# Substitutions in a nanobody directed at ribosomal protein bL21

A glutamine stands out on one strand of the target, large ribosomal subunit protein bL21, hydrogen-bonded to the third binding loop (CDR3) of the starting nanobody. Nearby, the nanobody's CDR2 and framework cover a hydrophobic patch. All structures here are computed, so every effect on binding is a prediction, not a measurement.

Target sequence: MFAIIQTGGKQYRVSEGDVIRVESLQGEAGDKVELKALFVGGEQTVFGEDAGKYTVQAEVVEHGRGKKIYIRKYKSGVQYRRRTGHRQNFTAIKILGIQG

Starting nanobody: QVQLVESGGGPVEAGGSLRLSCAASGRGASTYNMAWFRQAPGKEREFLSVLFVGLNLISIADSVKGRFTMSRDPAKITVYLQMNGLKPEDTAVYYCAAWSVSEDYALGGGGLKRDWGQGTQVTVSS

The two are predicted to dock like this:
């Protein structure tokens, strides 16, 4: 059994035991998070509001920052590169189960 | 918001086949998820199939698995519903739906906002 969740402008296919990185959430490591399922698949198929009867139970594992992304700038007459490092915040959550 | 146009419906004999098309247009349409639904007279709208575009994942409802398949044209923003072994019970208006991946459904309090097509009638004679 798996679920599809949609959050932070992304979709995730999740099953029990998965650890995924989502857009930053509130809470400390060990805190429980409930997420509405958009879709439940595998042995059965449920979509939309009917899938919303299913919750994805998760636990906050950690918060962190991802890889740096670099923005290059270009100056006329003198070639130089200015890099502005920018890291994206995330929350790692462990999927505990999908409950109907 | 995207515009959706279904086509390919019509009358068909029991046991026959039809292929429905749904063309999407509008800003960002290539990033929208798309799904097929149907509604028979006096019944609630029934989910049939979905494309999760960001996951490249297609799924088919249990009630029509083995008879209906969904596909897409990778060069166009168009999805298809191939319907085989049609039965009189398949008589319905078939709808295409789409929604943006940017909606936060998992943590939101509301329902999923979907754009809908006008629908195409499929009539299966016995």
């Amino acid at each position: 059994m798996f679920a599809i969740i949609q959050t932070g402008g992304k979709q995730y296919r999740v099953s029990e035991g998965d650890v995924i990185r989502v857009e930053s959430l509130q809470g400390e490591a060990g805190d429980k998070v409930e997420l509405k399922a958009l879709f439940v698949g595998g042995e059965q198929t449920v979509f939309g509001e009917d899938a919303g009867k299913y919750t994805v139970q998760a636990e906050v594992v950690e918060h962190g920052r991802g890889k740096k992304i670099y923005i290059r700038k270009y100056k006329s007459g003198v070639q130089y590169r200015r890099r502005t490092g920018h890291r994206q915040n995330f929350t790692a959550i462990k999927i505990l189960g999908i409950q109907g | 918001q995207v515009q959706l146009v279904e086509s390919g419906g019509g009358p068909v004999e029991a046991g026959g086949s039809l292929r429905l098309s749904c063309a999407a247009s509008g800003r960002g349409a290539s990033t929208y998820n798309m799904a097929w639904f149907r509604q028979a007279p006096g019944k609630e709208r029934e989910f049939l199939s979905v494309l999760f575009v960001g996951l490249n994942l297609i799924s088919i409802a249990d009630s029509v698995k083995g008879r209906f398949t969904m596909s897409r044209d990778p060069a166009k923003i168009t999805v298809y519903l191939q319907m085989n072994g049609l039965k009189p019970e398949d008589t319905a208006v078939y709808y295409c739906a789409a929604w943006s991946v940017s909606e936060d459904y998992a943590l939101g309090g509301g329902g999923l906002k979907r754009d809908w097509g006008q629908g195409t009638q499929v009539t299966v004679s016995s």

Numbering runs sequentially along each chain and follows no antibody scheme. Each step alters the best design so far.

## 1. Asn56Asp

Binder Asn56, in CDR2, has no stable contact with the target. With Asn56Asp, predicted binding persists essentially unchanged. The aspartate finds no partner either, which probably explains the tolerance, although binder Asp104 gains a hydrogen bond to the backbone of target Gly8. The starting design is retained.

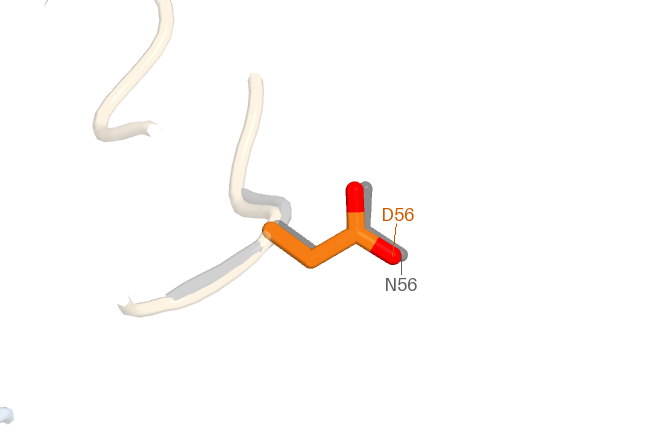
Asn56Asp, with the old side chain gray and the new one orange; target residues, blue in other close-ups, are too distant to appear. Here and below, any dashes link polar atoms that lie close in one sampled model; the discussion ignores those that don't recur across predictions.

## 2. Ser102Thr and Leu112Val

In CDR3, Ser102 grazes target Gly9 and Leu112 rests against target Leu38. With both substitutions, the complex is expected to form less readily. Thr102 only brushes target Gln6, and Val112 loses Leu38, plausibly because valine is too short to reach it. Neither is kept.

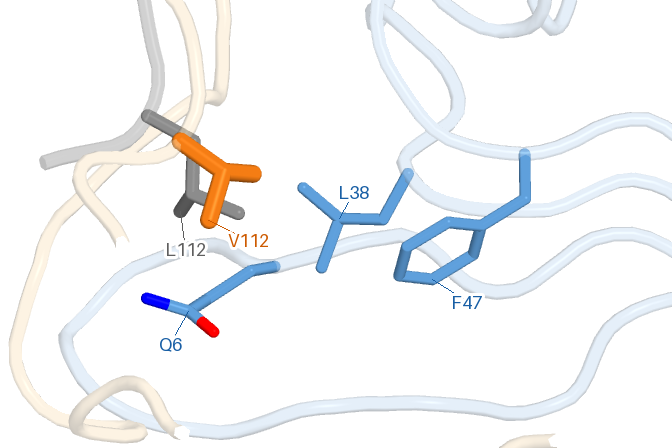
Leu112Val beside target Gln6, Leu38 and Phe47.

## 3. Asp104Val and Leu112Val

CDR3 Asp104 lies against target Thr7 and hydrogen-bonds to it, while binder Leu112 meets target Leu38. The pair is a heavy loser for predicted binding and is dropped. No reliable pose emerges, so new contacts cannot be assigned. Losing a polar anchor may compound the shortening at position 112.

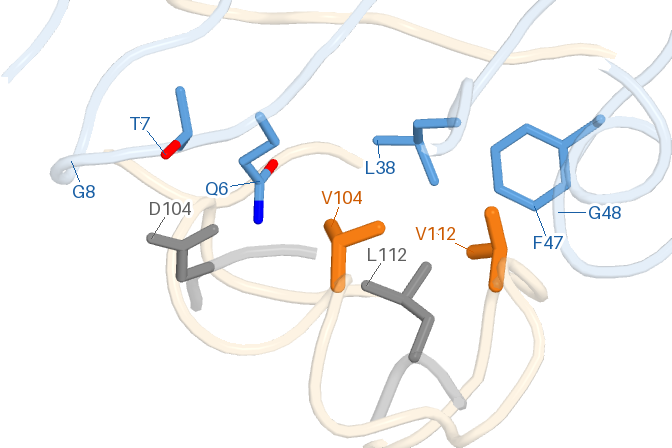
Asp104Val and Leu112Val overlaid on the earlier pose, with target Thr7, Gly8 and Leu38.

## 4. Ser102Pro and Glu103Lys

In CDR3, Ser102 skims target Gly9, and the Glu103 backbone hydrogen-bonds to target Gln6. Together, the substitutions increase predicted affinity and are carried forward. The Pro102 backbone now bonds to Gln6, while Lys103 settles against target Gly8 and Gly9, pairing backbone to backbone. Proline may stiffen the loop in a shape suited to this glycine turn, though neither substitution is tested alone.

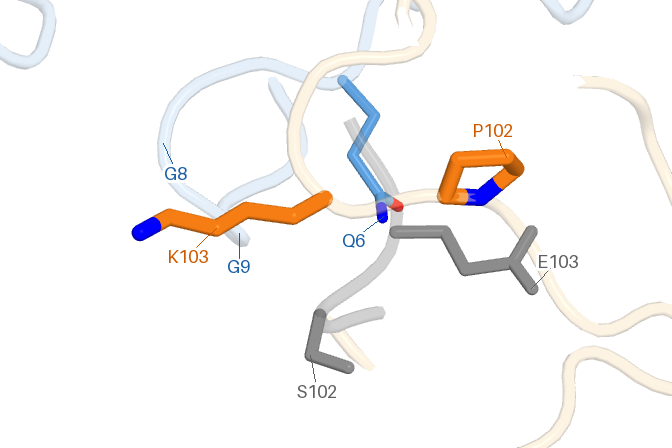
Ser102Pro and Glu103Lys with target Gln6, Gly8 and Gly9.

## 5. Lys113Tyr and Arg114Tyr

Late in CDR3, Lys113 has no lasting contact and Arg114 only grazes target Glu49. With both tyrosines in place, the nanobody is predicted to bind better, and both are kept. Tyr113 remains unengaged, but Tyr114 packs against target Phe47, and the backbone of framework Ile60 gains a hydrogen bond to target Thr45. Aromatic packing is a plausible reason, although Tyr113 could contribute indirectly.

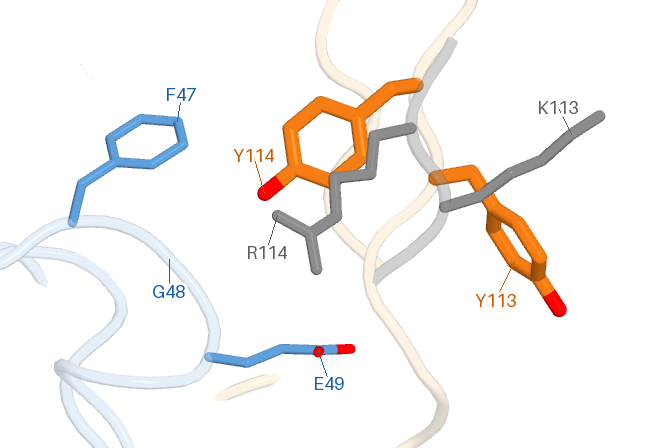
Lys113Tyr and Arg114Tyr with target Phe47, Gly48 and Glu49.

## 6. Asp104Tyr and Ala106Gly

CDR3 Asp104 hydrogen-bonds to target Thr7 and Gly8. Binder Ala106 pairs with the backbone of target Gln6 and Lys36 and touches Leu35. Relative to the best design so far, modelled binding deteriorates sharply, and the pair is discarded. Tyr104 reaches target Glu23 and Leu25 but lacks the aspartate's hydrogen bonds, while Gly106 loses the backbone pairing. The added contacts apparently cannot offset a loosened loop.

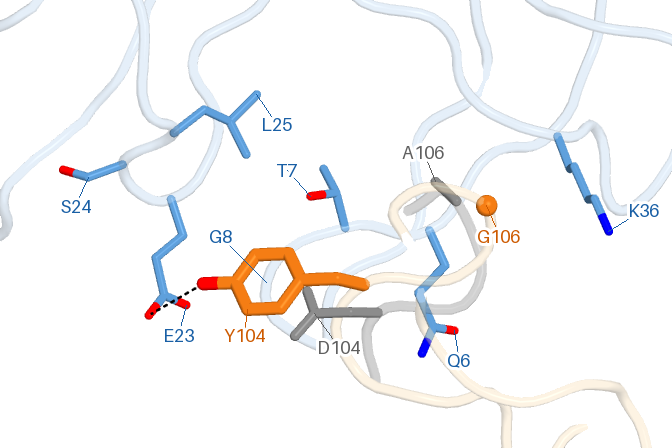
Asp104Tyr and Ala106Gly with target Gln6, Thr7, Glu23, Leu25 and Lys36.

## 7. Gly108Arg

CDR3 Gly108 makes only glancing contact with target Lys36. After Gly108Arg, the complex is predicted to form about as readily. The arginine has no consistent partner, suggesting that it sits outside the interface, where its bulk and charge matter little. It is not adopted.

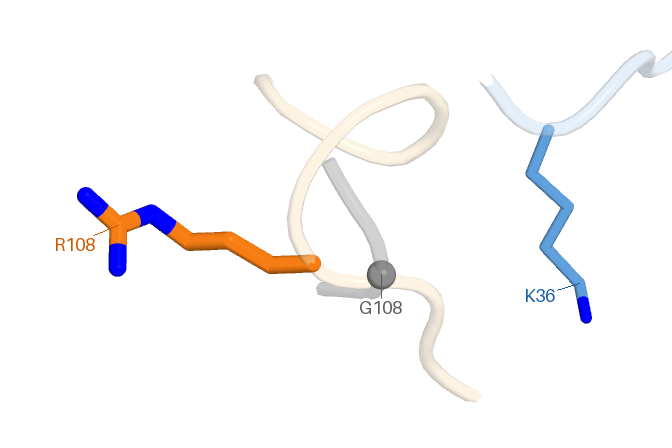
Gly108Arg near target Lys36.

## 8. Val50Gln and Tyr105Val

CDR2 Val50 sits against target Phe39 and Phe47. CDR3 Tyr105 pairs with the backbone of target Gln6 and lies across Lys36 and Leu38. This combination counts as a major loss for predicted binding and is rejected. The variant has no dependable pose to interpret, but placing a polar amide against phenylalanines and removing an aromatic ring could each be costly.

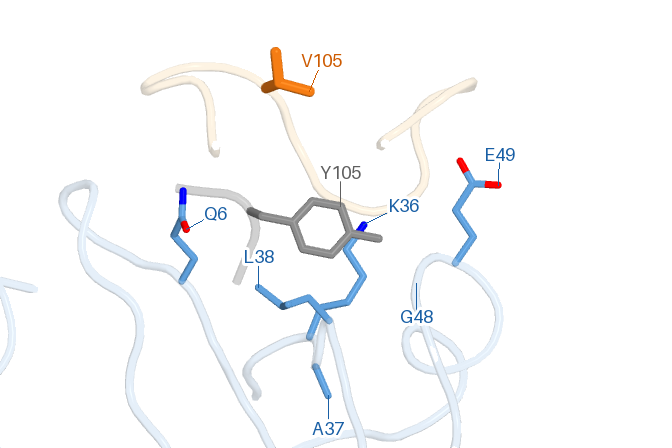
Tyr105Val overlaid on the earlier pose, with target Gln6, Lys36 and Leu38.

## 9. Trp99Phe

Trp99, at the start of CDR3, contacts target Leu38 and Phe47. The substitution increases computed affinity and joins the best design so far. Phe99 keeps only the Phe47 contact, but binder Phe52 now also reaches that ring, binder Leu112 regains target Leu38, and binder Leu57 meets target Arg13. The smaller aromatic probably lets its neighbours seat more closely.

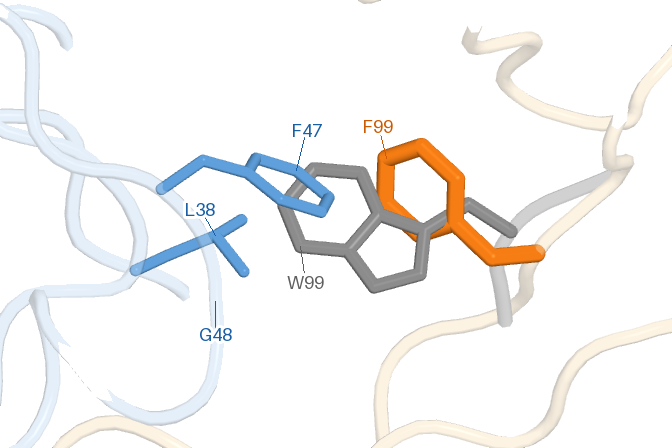
Trp99Phe with target Leu38, Phe47 and Gly48.

## 10. Leu55Asp and Ala106Leu

CDR2 Leu55 rests on target Ile4 and Gln11, while CDR3 Ala106 bridges the backbones of target Gln6 and Lys36. With both replaced, the nanobody is expected to bind far worse, so neither change stays. Asp55 loses Ile4, and Leu106 gains target Thr7 but gives up the Gln6 bond. Charge beside a hydrophobic residue and crowding at position 106 may both contribute.

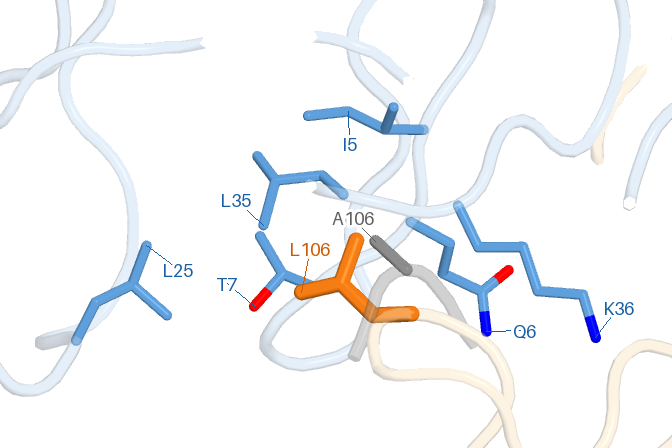
Ala106Leu with target Gln6, Thr7, Leu35 and Lys36.

## 11. Lys103Glu and Ala106Gly

In CDR3, Lys103 makes backbone bonds to target Gly8 and Gly9, as Ala106 does to target Gln6 and Lys36. Predicted binding deteriorates, and the pair is set aside. Glu103 merely brushes the glycine turn, and Gly106 retains only the Lys36 bond. Binder Asp104 and Tyr105 also lose hydrogen bonds, suggesting that this stretch of the loop holds as a unit.

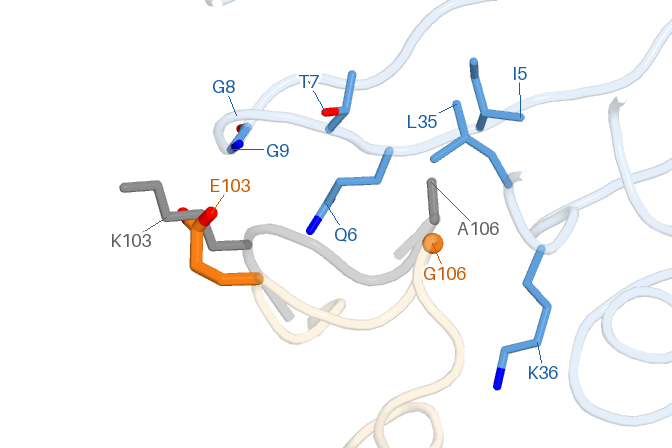
Lys103Glu and Ala106Gly with target Gln6, Gly8, Gly9 and Lys36.

## 12. Lys103Leu and Tyr105Thr

CDR3 Lys103 lies along the target's glycine turn, and Tyr105 covers target Lys36 and Leu38. With these substitutions, the modelled complex forms far less readily, and they are not retained. Leu103 makes only faint contact, Thr105 has no stable partner, and binder Ala106 loses its bond to target Gln6. The loop appears to peel away, with either change possibly responsible.

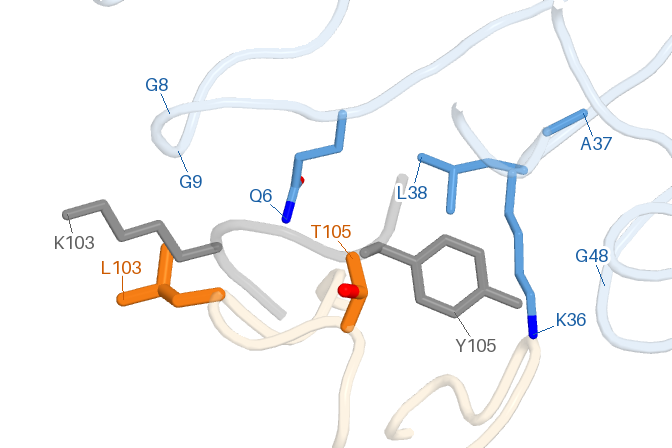
Lys103Leu and Tyr105Thr with target Gly8, Gly9, Lys36 and Leu38.

## 13. Leu107Ser

In the best design so far, CDR3 Leu107 touches target Leu25. Leu107Ser is a loser for predicted binding and is dropped. Serine makes no lasting contact, and the backbone bonds from binder Pro102 to target Gln6 and from binder Lys103 to target Gly8 disappear. A hydrophobic side chain here probably helps steady the wider loop.

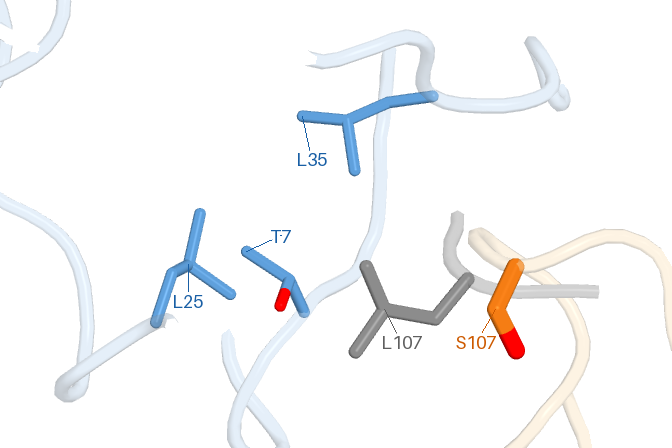
Leu107Ser with target Thr7, Leu25 and Leu35.

## 14. Val50Pro and Leu107Ile

CDR2 Val50 contacts target Phe39 and Phe47, and CDR3 Leu107 contacts target Leu25. The substitutions leave predicted affinity about the same and are not carried forward. Both new residues keep their predecessors' partners, suggesting that these positions accept other nonpolar side chains of similar size.

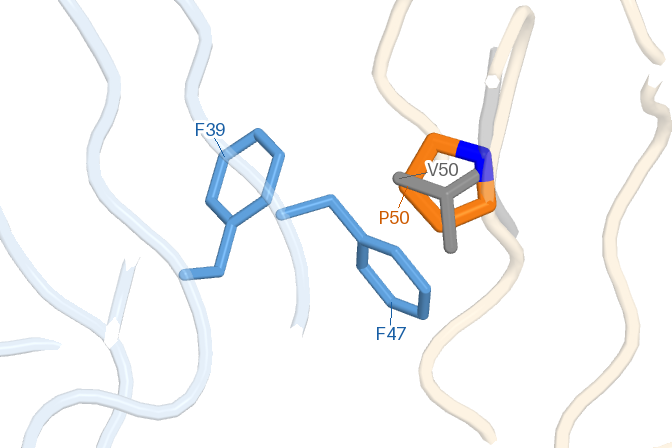
Val50Pro with target Phe39 and Phe47.

## 15. Pro102Tyr and Tyr105Val

CDR3 Pro102 and Tyr105 both bond through their backbones to target Gln6, and Tyr105 also covers target Lys36 and Leu38. With both replaced, the nanobody is predicted to bind far worse, and the variant is discarded. Tyr102 is disengaged, Val105 scarcely reaches the target, and binder Lys103 loses its bonds to the glycine turn. Reduced rigidity and lost aromatic packing are both plausible causes.

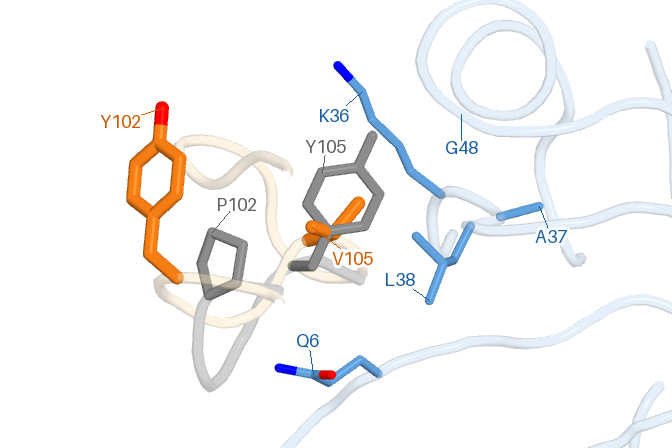
Pro102Tyr and Tyr105Val with target Gln6, Lys36 and Leu38.

## 16. Ser59Trp and Ala106Val

CDR2 Ser59 touches target Phe39, and CDR3 Ala106 touches target Leu35 while bonding to Gln6 and Lys36. Computed binding deteriorates greatly, so neither substitution is kept. Trp59 spreads onto target Phe2, Gly41 and Gly42. Val106 keeps its backbone bonds and adds target Ile5 and Thr7. However, framework Ile60 loses its bond to target Thr45, and framework Asp62 leaves target Gln44, so the extra bulk may shift the nanobody's seating.

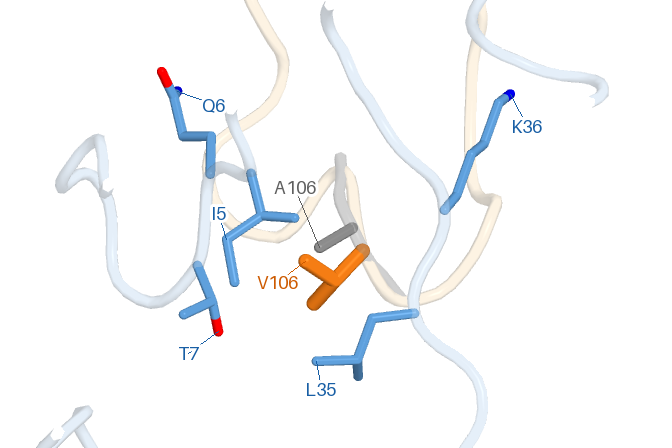
Ala106Val with target Ile5, Gln6, Thr7, Leu35 and Lys36.

## 17. Tyr105Trp and Ala106Tyr

CDR3 Tyr105 and Ala106 both pair with the backbone of target Gln6 and between them cover target Leu35, Lys36 and Leu38. With both enlarged, the complex is expected to form much less readily, and the pair is rejected. The new rings find packing partners, yet neither residue bonds to Gln6, and binder Lys103 loses its pairing with the glycine turn. Bulk probably displaces the loop's backbone.

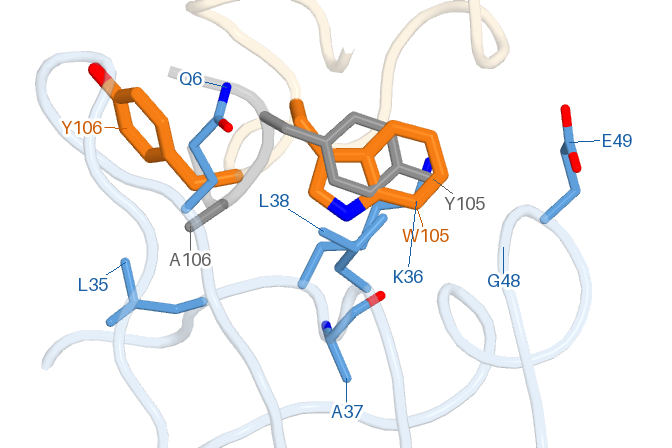
Tyr105Trp and Ala106Tyr with target Gln6, Leu35, Lys36, Ala37 and Leu38.

## 18. Tyr105Asn

CDR3 Tyr105 combines a backbone bond to target Gln6 with packing against target Lys36 and Leu38. Tyr105Asn alone amounts to a large loss in predicted binding and is not kept. Asparagine only grazes Leu38, and the Gln6 bond is gone. The tyrosine ring likely holds the backbone in position for pairing.

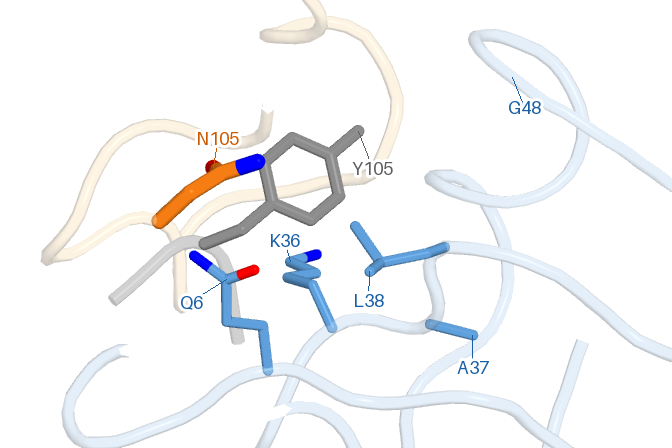
Tyr105Asn with target Gln6, Lys36 and Leu38.

## Final design and what the target favors

The best design overall carries Trp99Phe, Ser102Pro, Glu103Lys, Lys113Tyr and Arg114Tyr. It is predicted to bind far better than the starting nanobody, with a confidently modelled interface.

Final sequence: QVQLVESGGGPVEAGGSLRLSCAASGRGASTYNMAWFRQAPGKEREFLSVLFVGLNLISIADSVKGRFTMSRDPAKITVYLQMNGLKPEDTAVYYCAAFSVPKDYALGGGGLYYDWGQGTQVTVSS

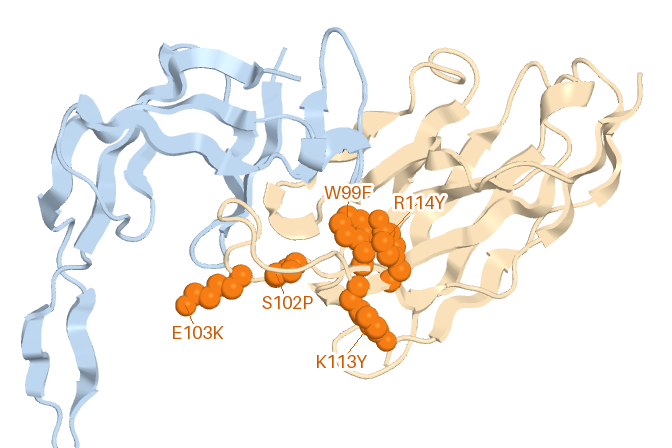
The final complex, with the target pale blue, the binder pale orange and side chains that differ from the start as orange spheres.

The predictions favor a CDR3 whose backbone pairs with target Gln6, Gly8, Gly9 and Lys36. In the binder, that means Pro102 together with Lys103, a hydrogen-bonding aspartate at 104, tyrosine at 105 and a compact alanine at 106. Of these, only Tyr105 is tested alone; every replacement of Asp104 or Ala106 fares worse, but always alongside another substitution.

They also favor nonpolar cover around this segment. Binder Val50, Phe52, Phe99, Leu112 and Tyr114 share the patch formed by target Leu38, Phe39 and Phe47, with phenylalanine preferred to tryptophan at 99. Binder Leu55 meets target Ile4, and leucine or isoleucine at 107 meets target Leu25. Framework Ile60 and Asp62 add hydrogen bonds to target Thr45, while binder positions 56 and 108 tolerate the charged residues tried.

The predictions argue against polar or shortened side chains at the hydrophobic contacts, and against glycine or added bulk in the paired segment. Extra packing is not expected to pay when it costs the backbone hydrogen bonds that align the nanobody with its target.